# An antibody Fv against a RidA family protein

The starting design is an antibody Fv whose heavy chain (HC) and light chain (LC) sit across a helix and neighbouring loops of a RidA family protein from Actinomycetes.

Target: MRGYVAAMAKPYSDALVAPGPLLFLSGQFPVSSDGEVPGDVAGQTRQVFTNMERLLAGHGADLGDLVKITYYLRHITDLDEFRSALSDCLPRGHRPAGTLVEVSGLVDPRYLVQVEGIASLGER

Starting design: VH: QVQLVQSGAEVKKPGASVKVSCKASGYLTIKYIIHWVRQAPGQGLEWMGYIRMILKRSKYNEKFKGKATMTSDTSASTAYMELSSLRSDDTAVYYCARGSESDLSIFAYWGQGTTVTVSS VL: DIVMTQSPSTLSASVGDRVTITCKASQSIDTWVAWYQQKPGKAPKLLISDASTLESGVPSRFSGSGSGTEFTLTISSLQPDDFATYFCQQLLRVPLTFGQGTKLEIK

This is the structural model for those sequences.
């Protein structure tokens, strides 16, 4: 096996300095406005980021304003599928500080992923 | 009552610049954003970008980066959009718009529009 | 960019008709769509937010529906004041793109 995985940019920065004011986002669930939950982690990841984008947009912000993201996975075996979907959701070259953990449960047994974040609204 | 009052019509020659103003009524808050929207004659609406009035941070539709500059004067409750290096295809009506109190992306309030005509 | 495609481009109808205008998004945007009405020489007016939420002061003959990639604006019984151009707009991410518009004309 080659180390080609190490050549791909990691989806986060080790540290960021960000000016205030800050916008704190409650954890977003993978449920659509219609109450639907996608059946797989890739679909749920896209739905969570759609929900996050909409919440940001209502405050005049976008994904590029995120400076910290925390990812909660129900099953760590979903990690590769999750990372693939995540790479399609984040703006190219934007790498907020990040934490990813496996949890023993989410509030609804259908949920495979939940994401929370912090955005910076100030000039950077 | 929220009102957005824009500056009057402008006639310019190619290569000139123009600065459109949008005076906002009401009390400015840190969440106050003014969007700018273009409508060329007989055409649809095109979002150009916005300015955060107090924070003075702008975000642009990539199409208009380098063409448009959005600024604000908080003491005058006024947003400005300047268009540089005007060309005949910059001829359009330019609107300012403001989001609703609960959602800044929903354009609940619109200025009356400013017609900019670029002709040689 | 998320492309919003409206159909039809022009719609001819009579007072009293039920009309439907559609808007398709190039990718799923859940319910995050607004609809605007614009009369000649006037600024657009917000009618509907979040696909189906009717704005205060807008007549109840206007309604919106849809989710995912397909959205509709319906006027249940067309009135003389309703002849105008209608635009959809996606609210999910910048640039906050509009559909190209649907001109509703008197038949």

Numbering runs sequentially along each chain. The HC covers target Gly58 to Gly60 and reaches Leu121, while the LC meets target Ser33, Thr50 and Glu53. Both converge on target Arg54. All structures and changes in binding here are predicted, not measured. Each variant is built from and compared with the working design, the best so far.

## LC L91Y

LC Leu91, in CDR-L3, grazes target Arg54 and Ala57. What does tyrosine do here?

The variant is expected to be a weaker binder. Tyr91 lies against Arg54, but hydrogen bonds from HC Ser105 to Arg54 and from LC Asp30 to target Gln47 disappear. The ring may unsettle its neighbours.

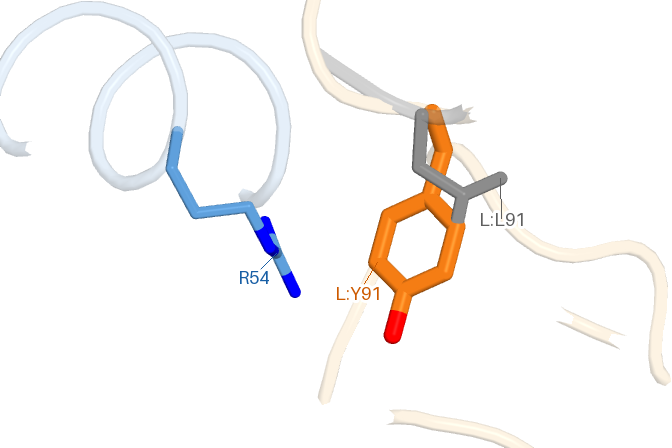
LC L91Y beside target Arg54, with the old side chain gray, the new one orange and the target blue. Only one of the repeated predictions is pictured each time, with dashes for its possible hydrogen bonds; the text follows the consensus of the predictions, so the two can differ.

## HC L104A + LC D30W + L91D + V94I

HC Leu104 contacts target Gly58 and His59. LC Asp30 hydrogen-bonds to target Ser33 and Gln47, LC Leu91 brushes the helix, and LC Val94 meets target Asp62. What if all four change?

A much weaker binder is expected, with no reliable placement on the target. Losing Asp30's hydrogen bonds may contribute, but no substitution is isolated.

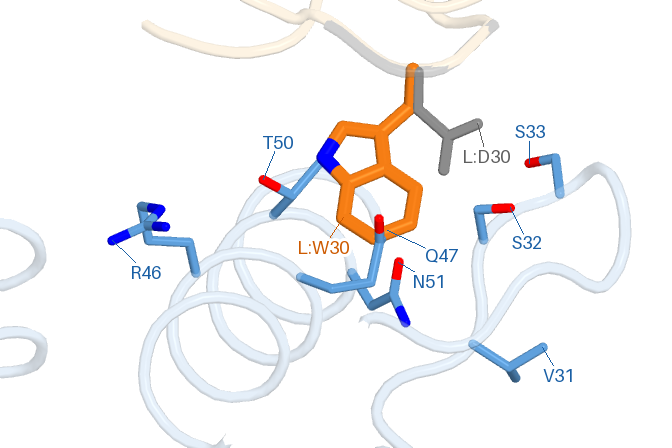
LC D30W laid onto the earlier pose, near target Ser33, Gln47 and Thr50.

## HC S102Y

HC Ser102, in CDR-H3, just reaches target Gly58. How does tyrosine compare?

It is expected to give a weaker binder. The ring adds no contact, and HC Arg52 loses its packing against target Leu121, for no evident reason.

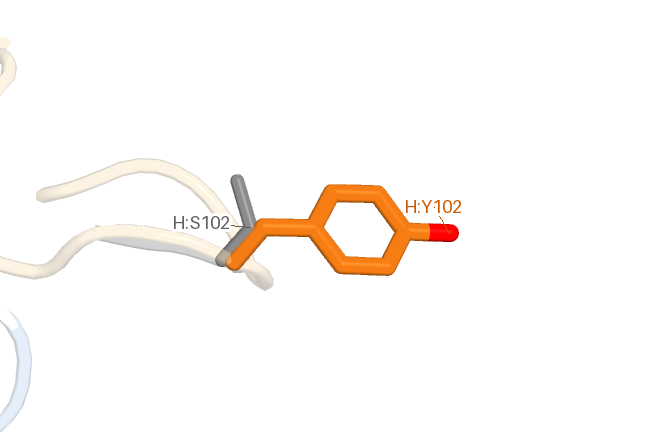
HC S102Y, with no target residue close enough to draw.

## HC Y50K + D103T + S105D + LC L91Y

HC Tyr50 hydrogen-bonds to target Gly60. Target Arg54 has a salt bridge with HC Asp103, a hydrogen bond with HC Ser105 and slight contact with LC Leu91. What follows from replacing these four binder residues?

The result is expected to be a far weaker binder, and its pose is uncertain. Disturbing several partners of Arg54 is one plausible cause, the added lysine another.

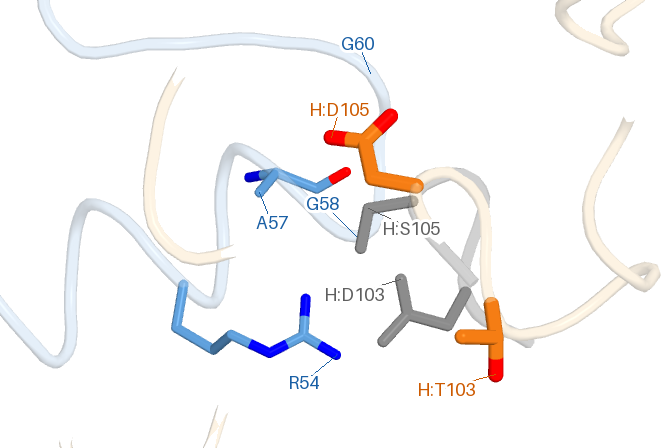
HC D103T + S105D laid onto the earlier pose, near target Arg54, Ala57 and Gly58.

## HC Y50F

HC Tyr50 bonds to the backbone of target Gly60. What happens without its hydroxyl?

This variant is expected to be a stronger binder and becomes the working design. Phe50 rests on Gly60. Glycine leaves its backbone open to a flat ring, and the hydroxyl's bond may not have repaid the cost of shedding water.

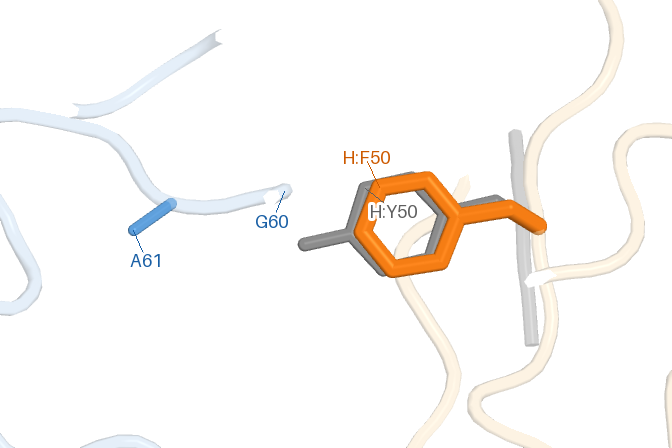
HC Y50F beside target Gly60 and Ala61.

## LC D30Y

LC Asp30, in CDR-L1, hydrogen-bonds to target Gln47 and to both backbone and side chain of target Ser33. How does tyrosine fare?

A far weaker binder is expected, and no dependable pose emerges. A bulky ring probably cannot reproduce the bonds of a compact carboxylate.

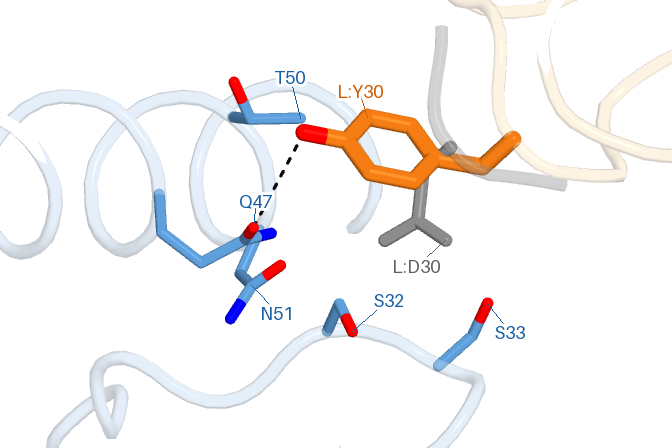
LC D30Y near target Ser32, Ser33 and Gln47.

## HC S105T

HC Ser105 hydrogen-bonds to target Arg54. What does threonine's extra methyl group do?

The variant is expected to be a weaker binder. Thr105 keeps the bond and adds packing against target Ala57, so the contacts do not explain the result.

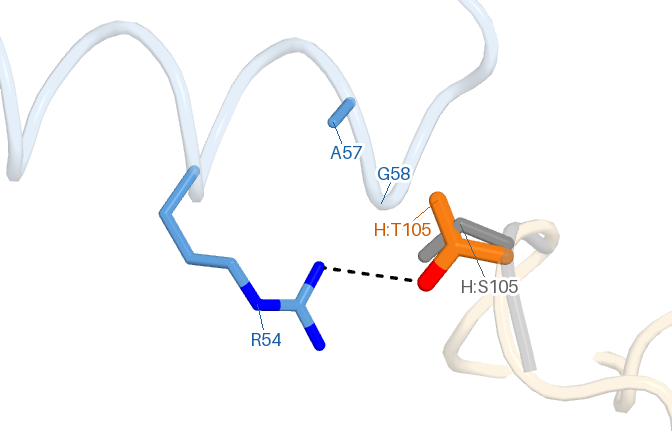
HC S105T beside target Arg54, Ala57 and Gly58.

## HC I30V + F50L + L104V + LC W32L

HC Ile30 now rests on target Pro21, HC Phe50 on Gly60, HC Leu104 on Gly58 and His59, and LC Trp32 on Arg54. What if all four shrink?

Together they are expected to make a weaker binder. Packing thins at target Pro21, Gly58 and Gly60. Target Arg54 gains a bond to LC Thr31 but loses those to HC Asp103 and Ser105. The smaller side chains probably fit more loosely.

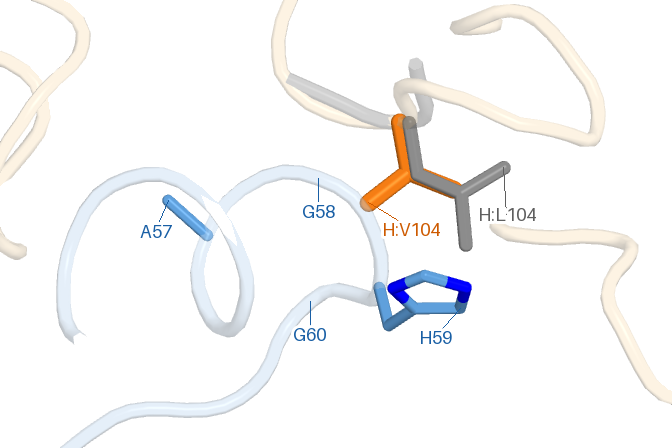
HC L104V beside target Gly58 and His59.

## LC D30A

LC Asp30 still bonds to target Ser33 and Gln47. How does a small alanine compare?

It is expected to yield a much weaker binder, whose position is unresolved. Since small and large replacements both suffer, the missing carboxylate is the likely cause.

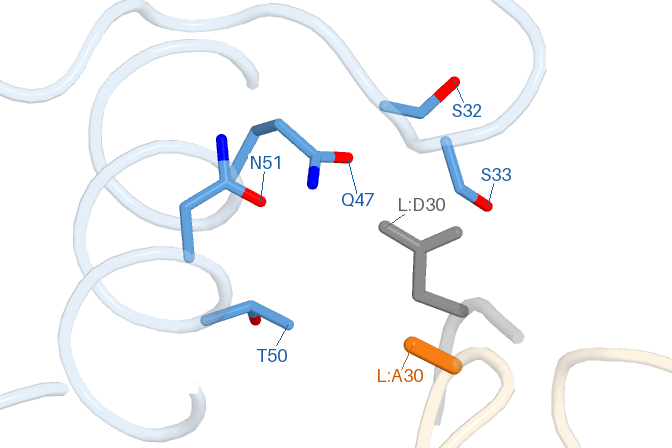
LC D30A near target Ser33 and Gln47.

## HC I33E + R52N + LC D30E + L91Y

HC Ile33 skims target His59 and Gly60, whose backbones hydrogen-bond to HC Arg52. LC Asp30 holds target Ser33 and Gln47, and LC Leu91 grazes the helix. What does this combination do?

The expectation is a far weaker binder, without a trustworthy pose. Removing Arg52's bonds or placing an acid near backbone carbonyls could be responsible, but the effects cannot be separated.

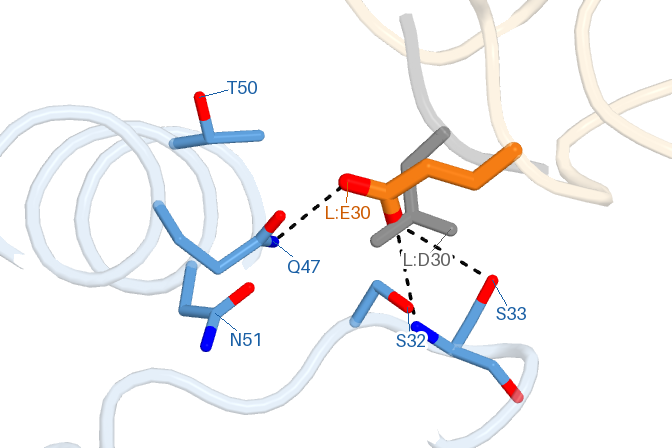
LC D30E near target Ser33, Gln47 and Asn51.

## LC T31I

LC Thr31 touches and hydrogen-bonds to target Ser33. What changes with isoleucine?

A stronger binder is expected, and the working design takes on this substitution. Ile31 packs against Ser33 without the bond, suggesting that nonpolar coverage matters more here.

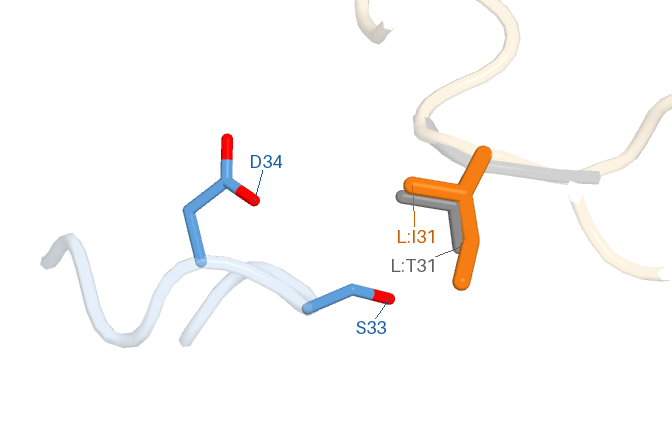
LC T31I beside target Ser33 and Asp34.

## HC K31R + LC D30E + L91Y + V94L

HC Lys31 has no lasting target contact. LC Asp30 bonds to target Ser33, LC Leu91 grazes target Arg54 and Ala57, and LC Val94 meets target Asp62. How does this set fare?

It is expected to be a stronger binder and becomes the working design. LC Glu30 bonds to target Ser33 and Gln47 and touches Ser32. LC Tyr91 lies against target Arg54, which gains hydrogen bonds to the backbones of LC Tyr91 and Leu92 but loses its salt bridge to LC Asp50. LC Leu94 covers target Ala61, and HC Arg31 brushes target Gly58 and His59.

Because L91Y alone is unfavourable in the starting design, its effect may depend on its neighbours, or the other substitutions may outweigh it.

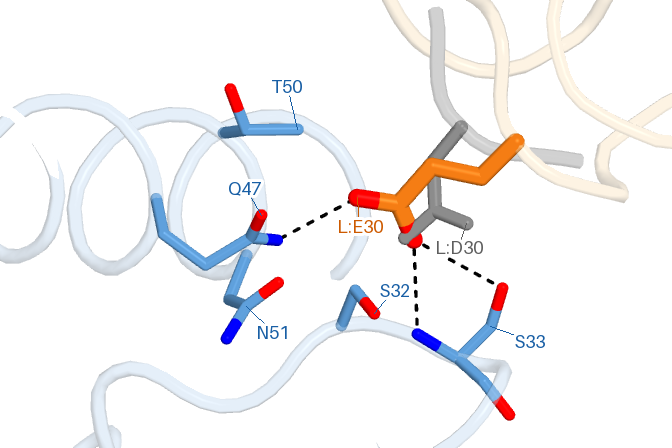
LC D30E near target Ser32, Ser33 and Gln47.

## LC L94N

LC Leu94 rests on target Ala61. What does a polar residue of similar size do?

Asparagine is expected to make a weaker binder. It only skims target Asp62, and LC Leu92 loses its backbone bond to target Arg54. New polar contacts from HC Arg57 and Ser105 apparently do not offset this and the lost nonpolar packing.

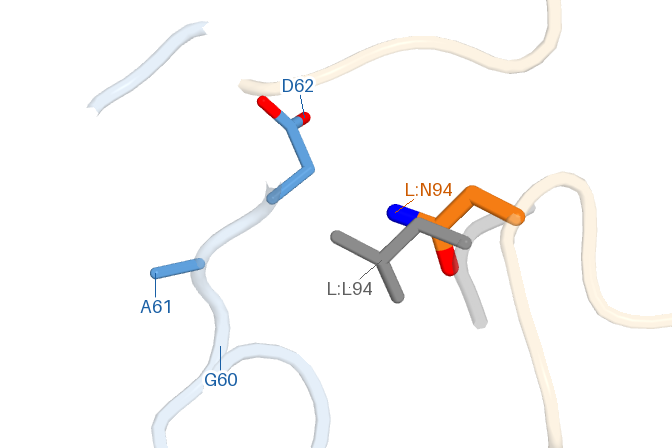
LC L94N beside target Gly60, Ala61 and Asp62.

## HC I30T

HC Ile30, in CDR-H1, leans on target Pro21. How does threonine compare?

The variant is expected to bind about equally well, and the working design keeps isoleucine. Thr30 makes no stable contact, suggesting that this packing contributes little.

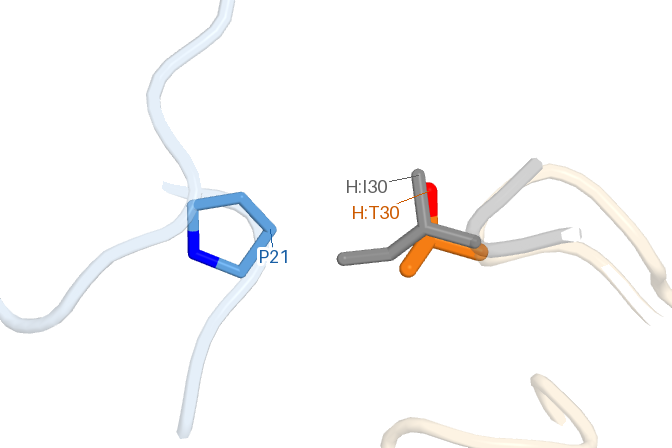
HC I30T near target Pro21.

## HC R31T

HC Arg31 lightly touches target Gly58 and His59. What follows from threonine here?

Predicted binding is essentially unchanged, and arginine stays. Thr31 loses those faint contacts, which appear dispensable.

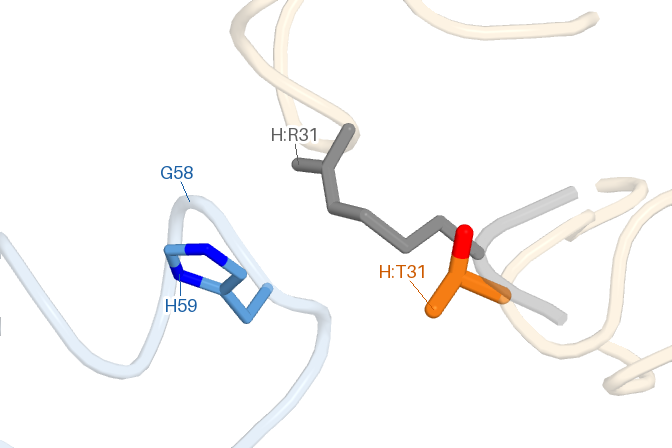
HC R31T near target Gly58 and His59.

## The final design and what the target wants

The best design carries HC K31R + Y50F and LC D30E + T31I + L91Y + V94L. It has a confidently modelled interface and is expected to be a much stronger binder than the starting design.

Final design: VH: QVQLVQSGAEVKKPGASVKVSCKASGYLTIRYIIHWVRQAPGQGLEWMGFIRMILKRSKYNEKFKGKATMTSDTSASTAYMELSSLRSDDTAVYYCARGSESDLSIFAYWGQGTTVTVSS VL: DIVMTQSPSTLSASVGDRVTITCKASQSIEIWVAWYQQKPGKAPKLLISDASTLESGVPSRFSGSGSGTEFTLTISSLQPDDFATYFCQQYLRLPLTFGQGTKLEIK

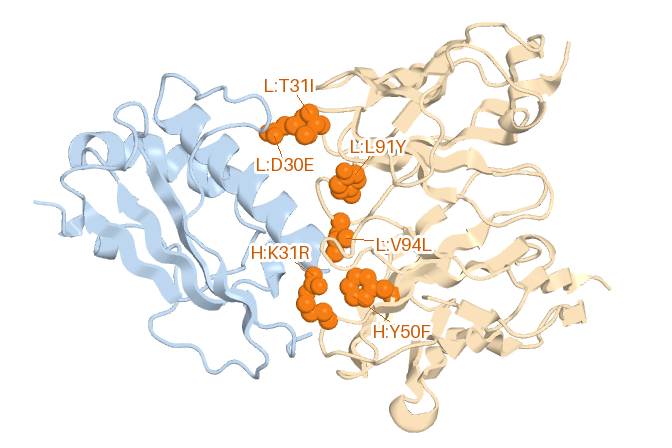
The final complex, with the target pale blue, the binder pale orange and side chains that differ from the start as orange spheres.

The predictions favor an acid at LC 30, facing target Ser33 and Gln47. They also favor nonpolar packing: HC Phe50 on target Gly60, LC Ile31 on target Ser33 and LC Leu94 on target Ala61.

Target Arg54 is held by acidic HC Asp103 and by the aromatic and aliphatic LC Trp32, Tyr91 and Leu92. HC Arg52 and Leu104 bond to the target backbone from Gly58 to Gly60. Basic HC Lys59 pairs with target Asp62 and Asp65, and LC Arg93 with target Glu53. Most of these positions are not tested singly.

HC 30 and 31 each tolerate threonine. The predictions argue against removing the LC 30 carboxylate, putting asparagine at LC 94, enlarging HC Ser102 or Ser105, introducing LC Tyr91 alone, or replacing several central contacts with smaller or chemically different residues at once.